# A minibinder for a predicted Bermanella thioesterase

The starting design is a 66-residue minibinder that lays its fourth strand alongside a strand of its target, a predicted thioesterase from Bermanella. All structures and binding effects described here are computed, not measured.

Target: MSDMQWDYEQPFTMEVCIAEKDTDRLGHTNNQVYLNWMEEISWQHIEAVGITWEKQEADGKAMAIRHTELDYENASYAGEQIIVATWITSCERRMTTSRAFQIVRVQDQKTLVRGRCDYVCIDLKRGKPARMPDWYEATLKSMIPESLSAASQE

Starting binder: MNFEILELDVELAPSGRFYTIAARVRDKEGEYDVVFYITLEGRIMGYADNKSREIAHFIKDYIESQ

Here is the predicted structure of the unmutated complex.
């Protein structure tokens, strides 16, 4: 059995079994369903490290999506087991964060989708860019894979 | 999967939406410490490599057999 070929080390993962309701008339997983799983794993990832919505709301600061990219590399079908993986890939100046995503089918270990999201911290009351609290930045930076953290240093 | 469970801690997260699983297990190759998560619907999350995935599935099956 070959090892899963993740783009970076130490992904946060979520297993999904694709349901009939997730597919279109051609039997392929709907493209927008992958976005739902990406959103779901993103919230789970930060909740697992203690960054809850309640804390973000209390601080009046949250990350808003600024840009999303997906590459659909292979189709998937109901009944297939997949693994959704995510990484924090950057966190800069207490204002911006990036994520990468990779979705892999367990049966043949093929990558189905690669994605990335860029976020900006906003002040929830003003709806404008703002800096995140220091504890939030420190937590996000600790989640960046070491290979990406070392490469981004001068 | 031939693991011996040395330590197992299962705790419902404060949000009530998932369980945090911390375990120490052994096979013939060595001992492993793992942390992963299981949602109330049984979805496994948070493992980072193939060995941790194997252990997560073993522990989930063990918990469900109790």
């Amino acid at each position: 059995m070959s090892d899963m070929q993740w783009d970076y080390e130490q992904p946060f993962t979520m297993e999904v079994c694709i349901a009939e309701k997730d597919t279109d008339r051609l039997g392929h997983t709907n493209n927008q369903v992958y976005l739902n799983w990406m959103e779901e794993i993103s919230w789970q990832h930060i909740e697992a490290v203690g960054i809850t919505w309640e804390k973000q709301e209390a601080d009046g600061k949250a990350m808003a999506i600024r840009h999303t990219e997906l590459d659909y590399e292979n189709a998937s079908y109901a009944g297939e087991q997949i693994i959704v993986a995510t990484w924090i890939t950057s966190c800069e100046r207490r204002m911006t964060t990036s994520r990468a995503f990779q979705i892999v089918r367990v049966q043949d270990q093929k990558t189905l989708v690669r994605g990335r999201c860029d976020y900006v911290c906003i002040d929830l009351k003003r709806g404008k860019p703002a800096r995140m609290p220091d504890w939030y930045e420190a937590t996000l930076k600790s989640m960046i894979p070491e290979s990406l953290s070392a490469a981004s240093q001068e | 999967m031939n693991f011996e469970i040395l330590e197992l801690d299962v705790e419902l997260a404060p949000s009530g939406r998932f369980y945090t699983i911390a375990a120490r297990v052994r096979d013939k190759e060595g001992e492993y410490d793992v942390v992963f998560y299981i949602t109330l619907e049984g979805r496994i999350m948070g493992y980072a490599d193939n060995k941790s995935r194997e252990i997560a599935h073993f522990i989930k099956d063990y918990i469900e057999s109790q």

Binder Ile44 and Gly46 form backbone hydrogen bonds with target Glu15 and Thr13, while binder Tyr37 and Met45 rest against target Phe12. Binder Arg17, Arg43 and Arg53 form salt bridges with target Glu47, Glu40 and Glu15, respectively.

Each variant mutates the parent sequence, meaning the best binder so far, and is compared with it. Residues belong to the binder unless marked as the target's.

## Strand 4 and the contacts around it

What happens with p.Arg43Leu and p.Tyr47Leu, both in strand 4?

Prediction: The modelled interface deteriorates. Leucine can reproduce neither Arg43's salt bridge to target Glu40 nor Tyr47's side-chain hydrogen bonding near target Glu15. The variant cannot be placed reliably, so neither loss can be singled out.

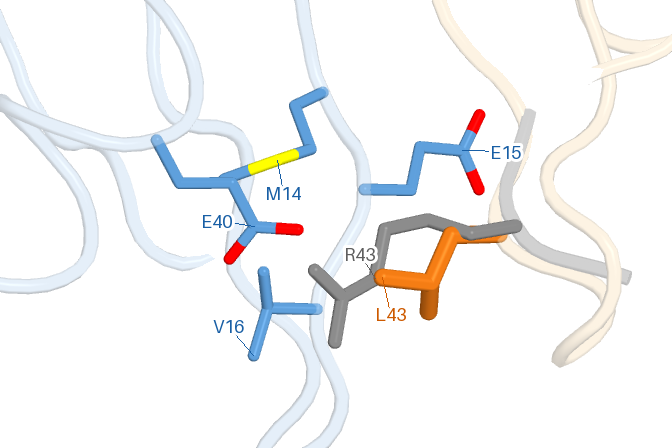
p.Arg43Leu near target Met14, Glu15 and Glu40, with the old side chain gray, the new one orange and target residues blue. These views use one predicted model apiece and draw its polar contacts as dashes; the discussion ignores those that don't recur across predictions.

How do p.Phe18Gln in strand 2 and p.Glu54Tyr in the helix fare?

Prediction: Computed binding goes down. Phe18 lies against target Glu47, whereas Glu54 has no lasting contact. The variant's position is uncertain, leaving the cause open.

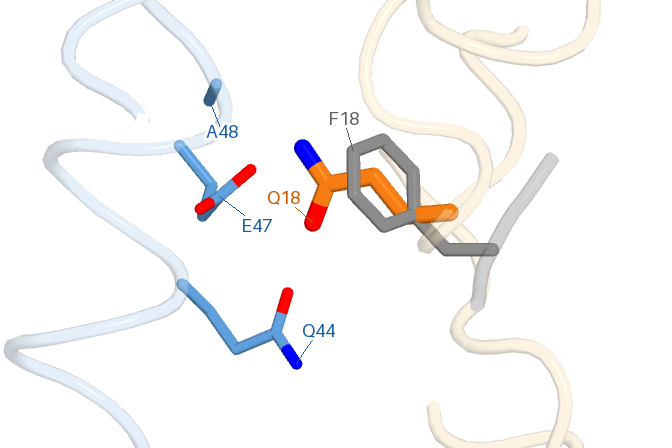
p.Phe18Gln near target Gln44, Glu47 and Ala48.

What follows from p.Arg17Lys, p.Phe18Arg, p.Arg43Lys and p.Ile44Arg?

Prediction: The variant comes out behind. Both lysines keep the charge used in the parent's salt bridges, and two arginines replace hydrophobic residues, yet no dependable binding mode emerges. Extra positive charge alone seems insufficient against these glutamates.

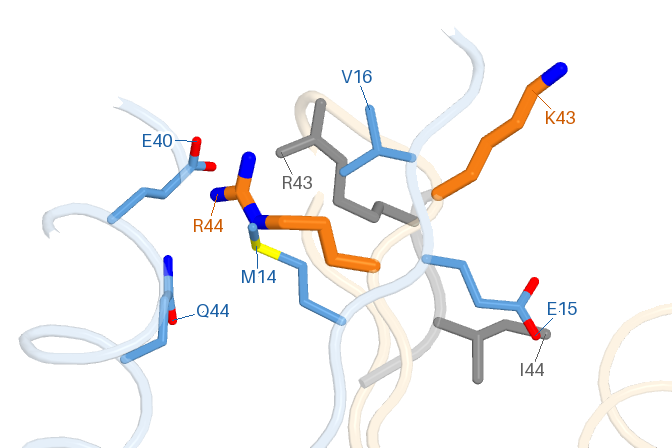
p.Ile44Arg and p.Arg43Lys, overlaid on the parent's pose, near target Met14, Glu15 and Glu40.

What do p.Phe18Ser and the helix mutation p.Arg53Gln do?

Prediction: The modelled interface improves. Ser18 trades the ring's contact with target Glu47 for a hydrogen bond to target Gln44. Gln53 gives up the salt bridge and only grazes target Glu15 and Ile83.

The binder shifts: Tyr37 reaches target Gln44, Tyr47 moves from target Thr13 to Phe12, and Arg17 loses its salt bridge. A smaller residue at 18 may permit this reseating. Both mutations are carried forward.

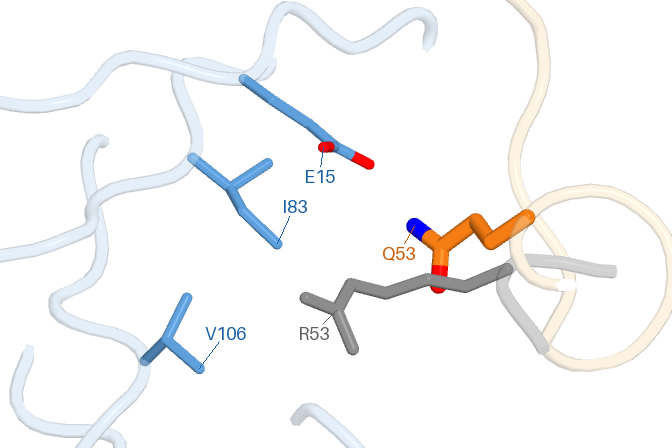
p.Arg53Gln near target Glu15, Ile83 and Val106.

How does the binder respond to p.Ala13Val, p.Arg43Gln and p.Tyr47Met?

Prediction: Computed affinity decreases sharply, and the placement becomes unreliable. Valine enlarges a loop residue skimming target Glu47, and glutamine removes the charge paired with target Glu40. Methionine lacks the ring that meets target Pro11 and Phe12 and the hydroxyl that can bond to target His45.

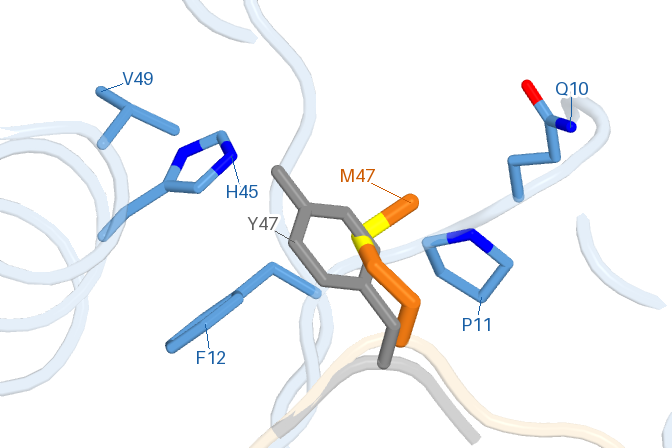
p.Tyr47Met near target Pro11, Phe12 and His45.

What about the loop mutations p.Ala13Ile and p.Arg17Ile?

Prediction: The pair is predicted to weaken binding greatly, with no clear docking position. Ala13 only brushes target Glu47 and Arg17 no longer holds a contact, so lost contacts explain little. Branched side chains may suit this loop poorly.

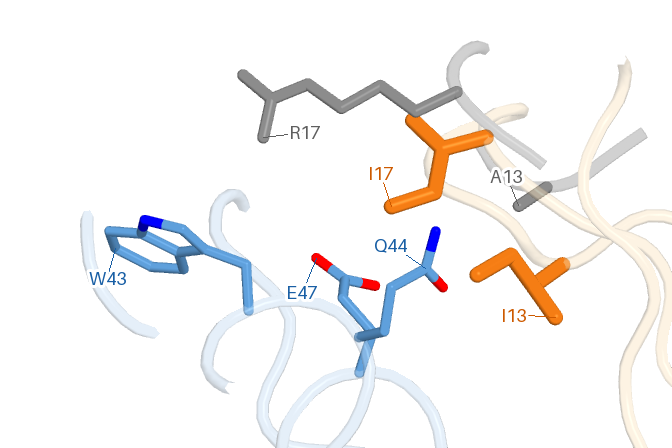
p.Arg17Ile and p.Ala13Ile near target Trp43, Gln44 and Glu47.

What is the effect of p.Arg43Asn with p.Asn50Arg in the helix?

Prediction: Computed binding goes up. Asn43 still lies against target Met14 and Val16, without the salt bridge to target Glu40. Arg50 exchanges hydrogen bonds to the target's N-terminal backbone for glancing contact with target Met1 and Asp3. These contacts do not explain the gain, but that salt bridge appears dispensable. Both mutations join the parent sequence.

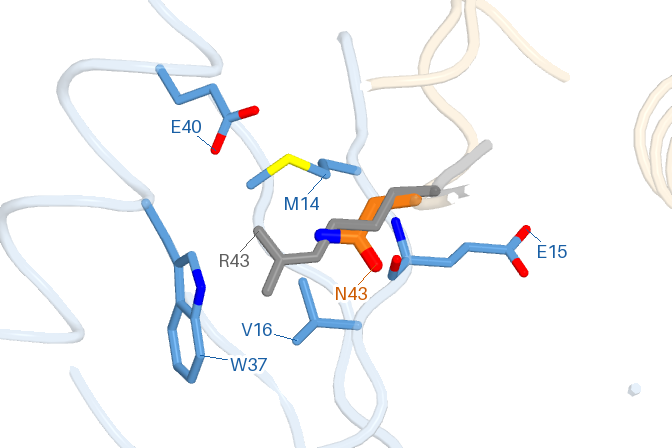
p.Arg43Asn near target Met14, Val16 and Glu40.

Where do p.Glu41Tyr, p.Tyr47Met and p.Arg50Leu leave the design?

Prediction: It falls far behind, with no trustworthy placement. Glu41 and Arg50 have little contact to lose, while Tyr47 meets target Phe12 and hydrogen-bonds to target His45. Losing the ring is a plausible cause, though it is not isolated.

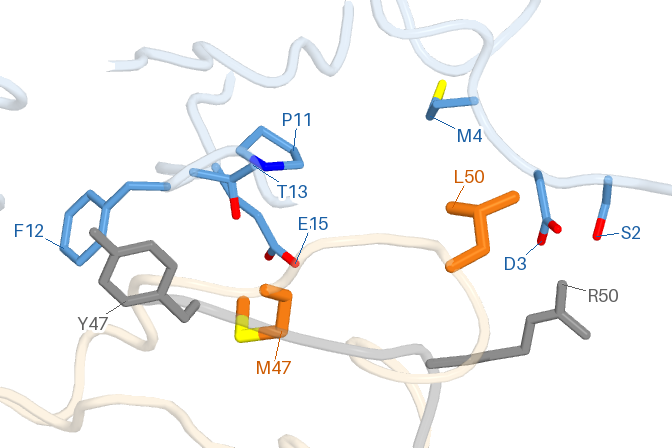
p.Tyr47Met and p.Arg50Leu near target Ser2, Asp3, Pro11 and Phe12.

What results from p.Tyr37Val in strand 3 with p.Met45Ser and p.Gly46Asn in strand 4?

Prediction: The modelled interface deteriorates severely, and its geometry is uncertain. Tyr37 and Met45 together cover target Phe12, Met14, Gln44 and Ala48, which shorter side chains probably cannot do. Asparagine may also crowd the backbone pairing of Gly46 with target Thr13.

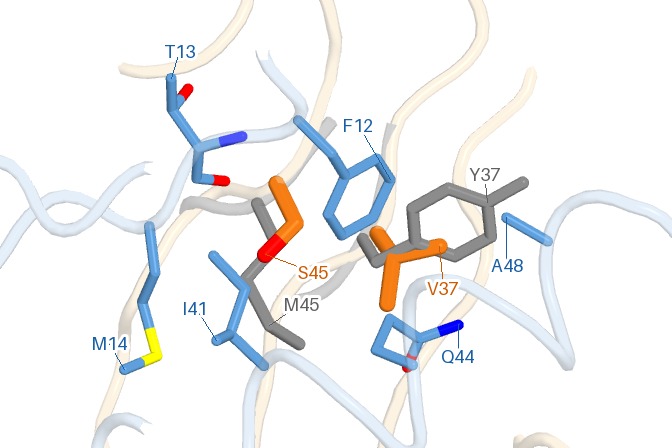
p.Met45Ser and p.Tyr37Val, overlaid on the parent's pose, near target Phe12, Met14, Gln44 and Ala48.

How do p.Ser18Phe, p.Ile44Leu and p.Gln53Arg perform?

Prediction: Computed binding drops steeply, and no arrangement is convincing. Two mutations restore starting residues, removing Ser18's ability to hydrogen-bond to target Gln44 and replacing Gln53 beside target Met1. Leucine, less strand-favoring than isoleucine, might also loosen the pairing with target Glu15.

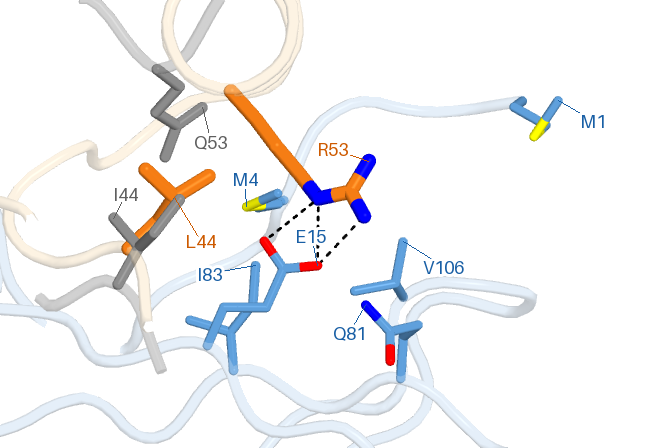
p.Gln53Arg and p.Ile44Leu near target Met1, Glu15 and Ile83.

## The rim of the interface

What do p.Thr20Arg in strand 2, p.Leu40Lys in a loop and p.Ala56Arg in the helix change?

Prediction: Computed affinity increases. None of these positions holds a lasting contact before or after. Elsewhere, Pro14 and the Ser15 backbone engage target Glu47, while Tyr37 leaves target Phe12. The effect seems indirect, perhaps through added positive charge near an acidic surface. All three are retained.

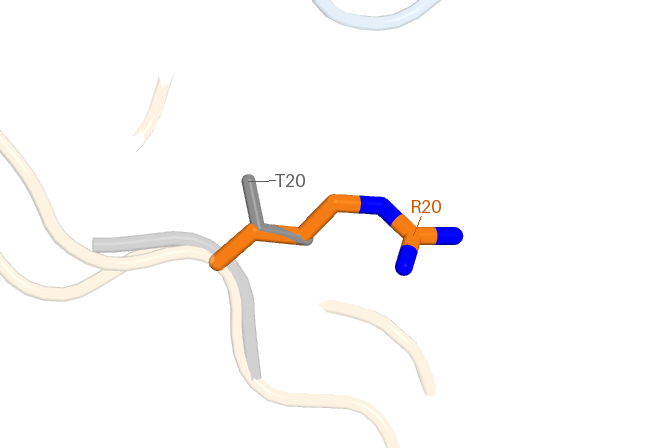
p.Thr20Arg, with no target residue close enough to draw.

What comes of p.Ile21Val in strand 2 and p.Glu41Lys in a loop?

Prediction: Computed binding is essentially unchanged, and the parent sequence stays. Position 21 remains out of contact. Glu41 sits near target Glu40 and Lys41 near target Lys21, so one repulsion probably replaces another.

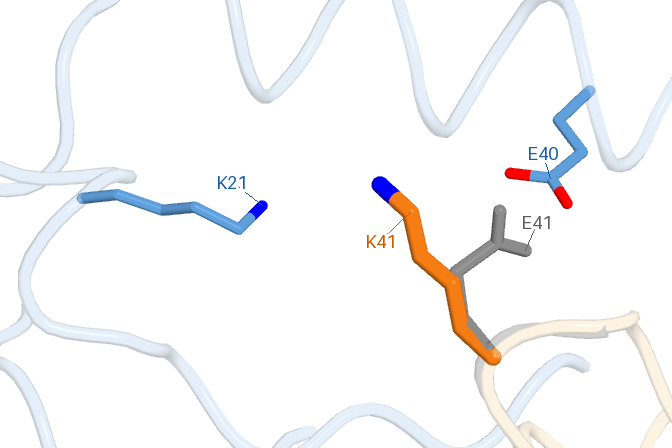
p.Glu41Lys near target Lys21 and Glu40.

And if p.Glu41Lys is paired with p.Val10Ile in strand 1?

Prediction: The modelled interface holds level, and neither mutation is adopted. Position 10 has no lasting contact with either side chain, and position 41 again swaps one like-charged neighbor for another.

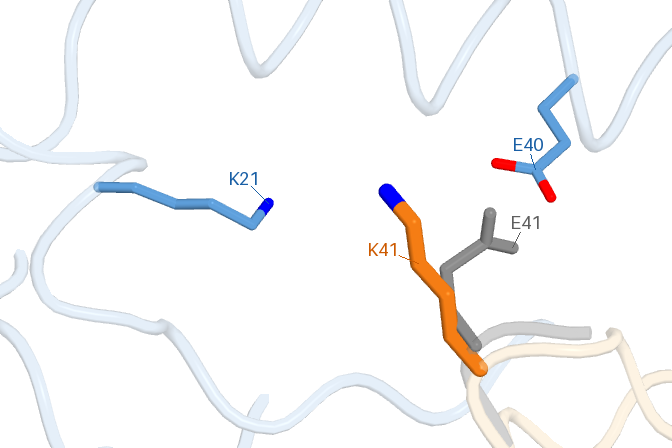
p.Glu41Lys beside target Lys21 and Glu40.

## Side chains facing the target helix

What happens with p.Ser18Lys and p.Met45Leu?

Prediction: The variant comes out far behind. Lys18 keeps the hydrogen bond to target Gln44 and adds a salt bridge to target Glu47, while Leu45 keeps methionine's neighbors. However, Pro14 and Ser15 lose target Glu47, and Tyr37 loses target Gln44. These losses may outweigh the bridge and the new contacts of Ile44 and His57 with target Glu15.

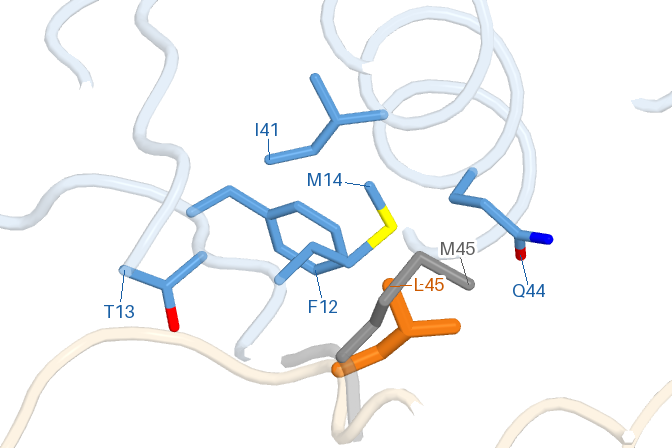
p.Met45Leu near target Phe12, Met14 and Gln44.

How does the combination p.Val10Ile, p.Lys28Asp, p.Glu41Lys and p.Tyr47Trp fare?

Prediction: It is predicted to strengthen binding. Trp47 gives up tyrosine's contact with target Pro11 and hydrogen bond to target His45, but spans target Phe12, His45 and Val49. Ile10 and Lys41 were neutral together earlier, and loop position 28 makes no lasting contact. The larger ring is therefore the likeliest contributor, though Asp28 cannot be excluded. All four are carried forward.

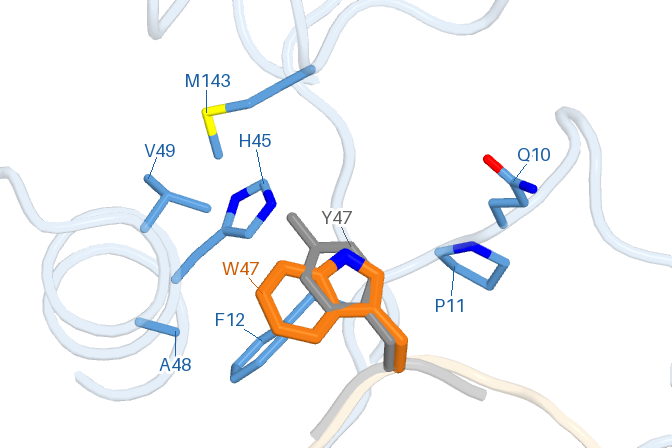
p.Tyr47Trp near target Phe12, His45 and Val49.

What do p.Ser18Thr and the strand 3 mutation p.Thr39Ile do?

Prediction: Computed affinity decreases greatly, and the binder's position becomes doubtful. Threonine keeps the hydroxyl available for target Gln44 but adds a methyl group. Isoleucine puts nonpolar bulk where Thr39 skims target Met14 and Glu40. Either might crowd the interface.

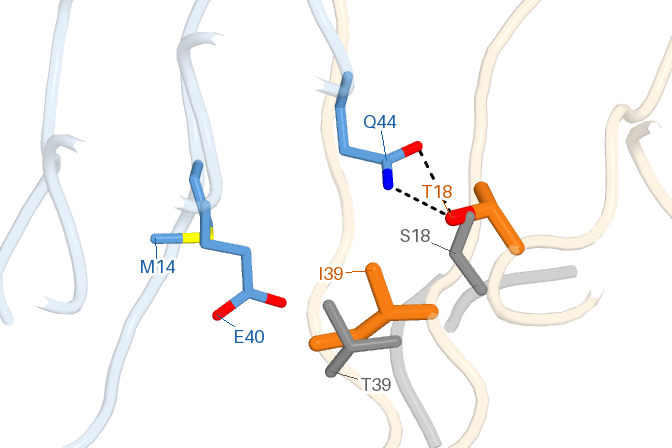
p.Ser18Thr and p.Thr39Ile near target Met14, Glu40 and Gln44.

What follows from p.Ser18Asp and p.Arg50Ser?

Prediction: Computed binding goes down. Ser50 preserves the contact with target Ser2. Asp18 loses the hydrogen bond to target Gln44 and sits near target Glu40, while Pro14 and Ser15 release target Glu47. Charge repulsion may contribute.

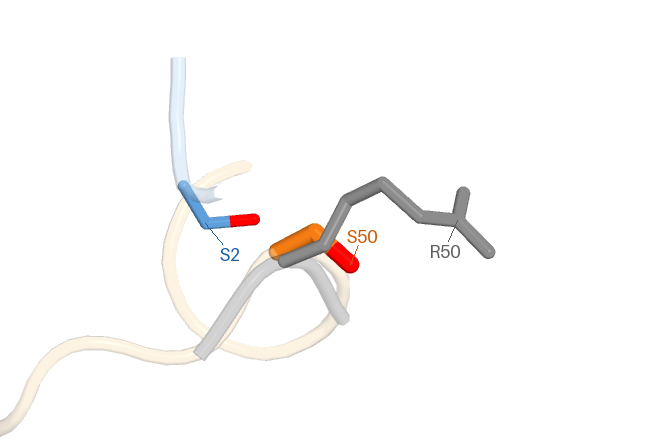
p.Ser18Asp's companion mutation, p.Arg50Ser, near target Ser2.

## The overall best design

The variant that introduces Trp47 is the best overall. It comes out far ahead of the starting design in the prediction, with a confidently modelled interface.

Final binder: MNFEILELDIELAPSGRSYRIAARVRDDEGEYDVVFYITKKGNIMGWADRKSQEIRHFIKDYIESQ

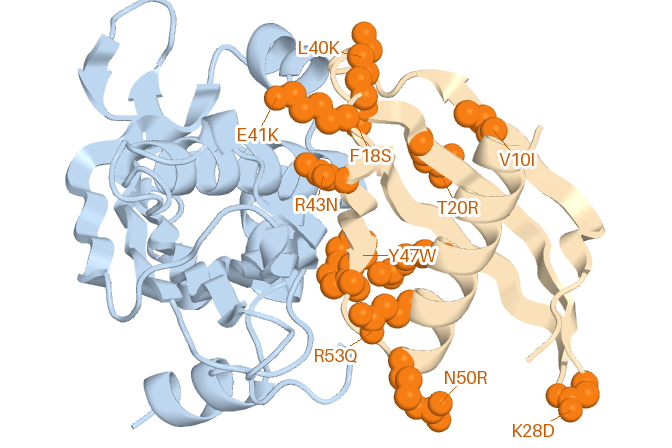
The final complex, with the target pale blue, the binder pale orange and side chains that differ from the start as orange spheres.

## What this target wants

The predictions favor a paired strand, with the backbones of Ile44, Gly46 and Ala48 bonded to target Glu15, Thr13 and Pro11. Around it, they favor large, mostly nonpolar side chains: Met45 against target Phe12 and Met14, Tyr37 against target Gln44 and Ala48, and an aromatic ring at 47, with tryptophan reaching target Val49.

Small polar residues suit two other sites: Ser18 bonding to target Gln44, and Asn43 beside target Met14 and Val16. At the edges, Pro14 and Ser15 meet target Glu47, His57 bonds to target Glu15, and Arg50 and Gln53 meet the target's N-terminus.

The predictions disfavor variants that enlarge or charge Ser18, remove the ring at 47, put branched residues at 13, or shrink Tyr37 and Met45. Because mutations come in groups, these preferences are inferences. Salt bridges alone are a poor guide: the best design has none of the three it started with.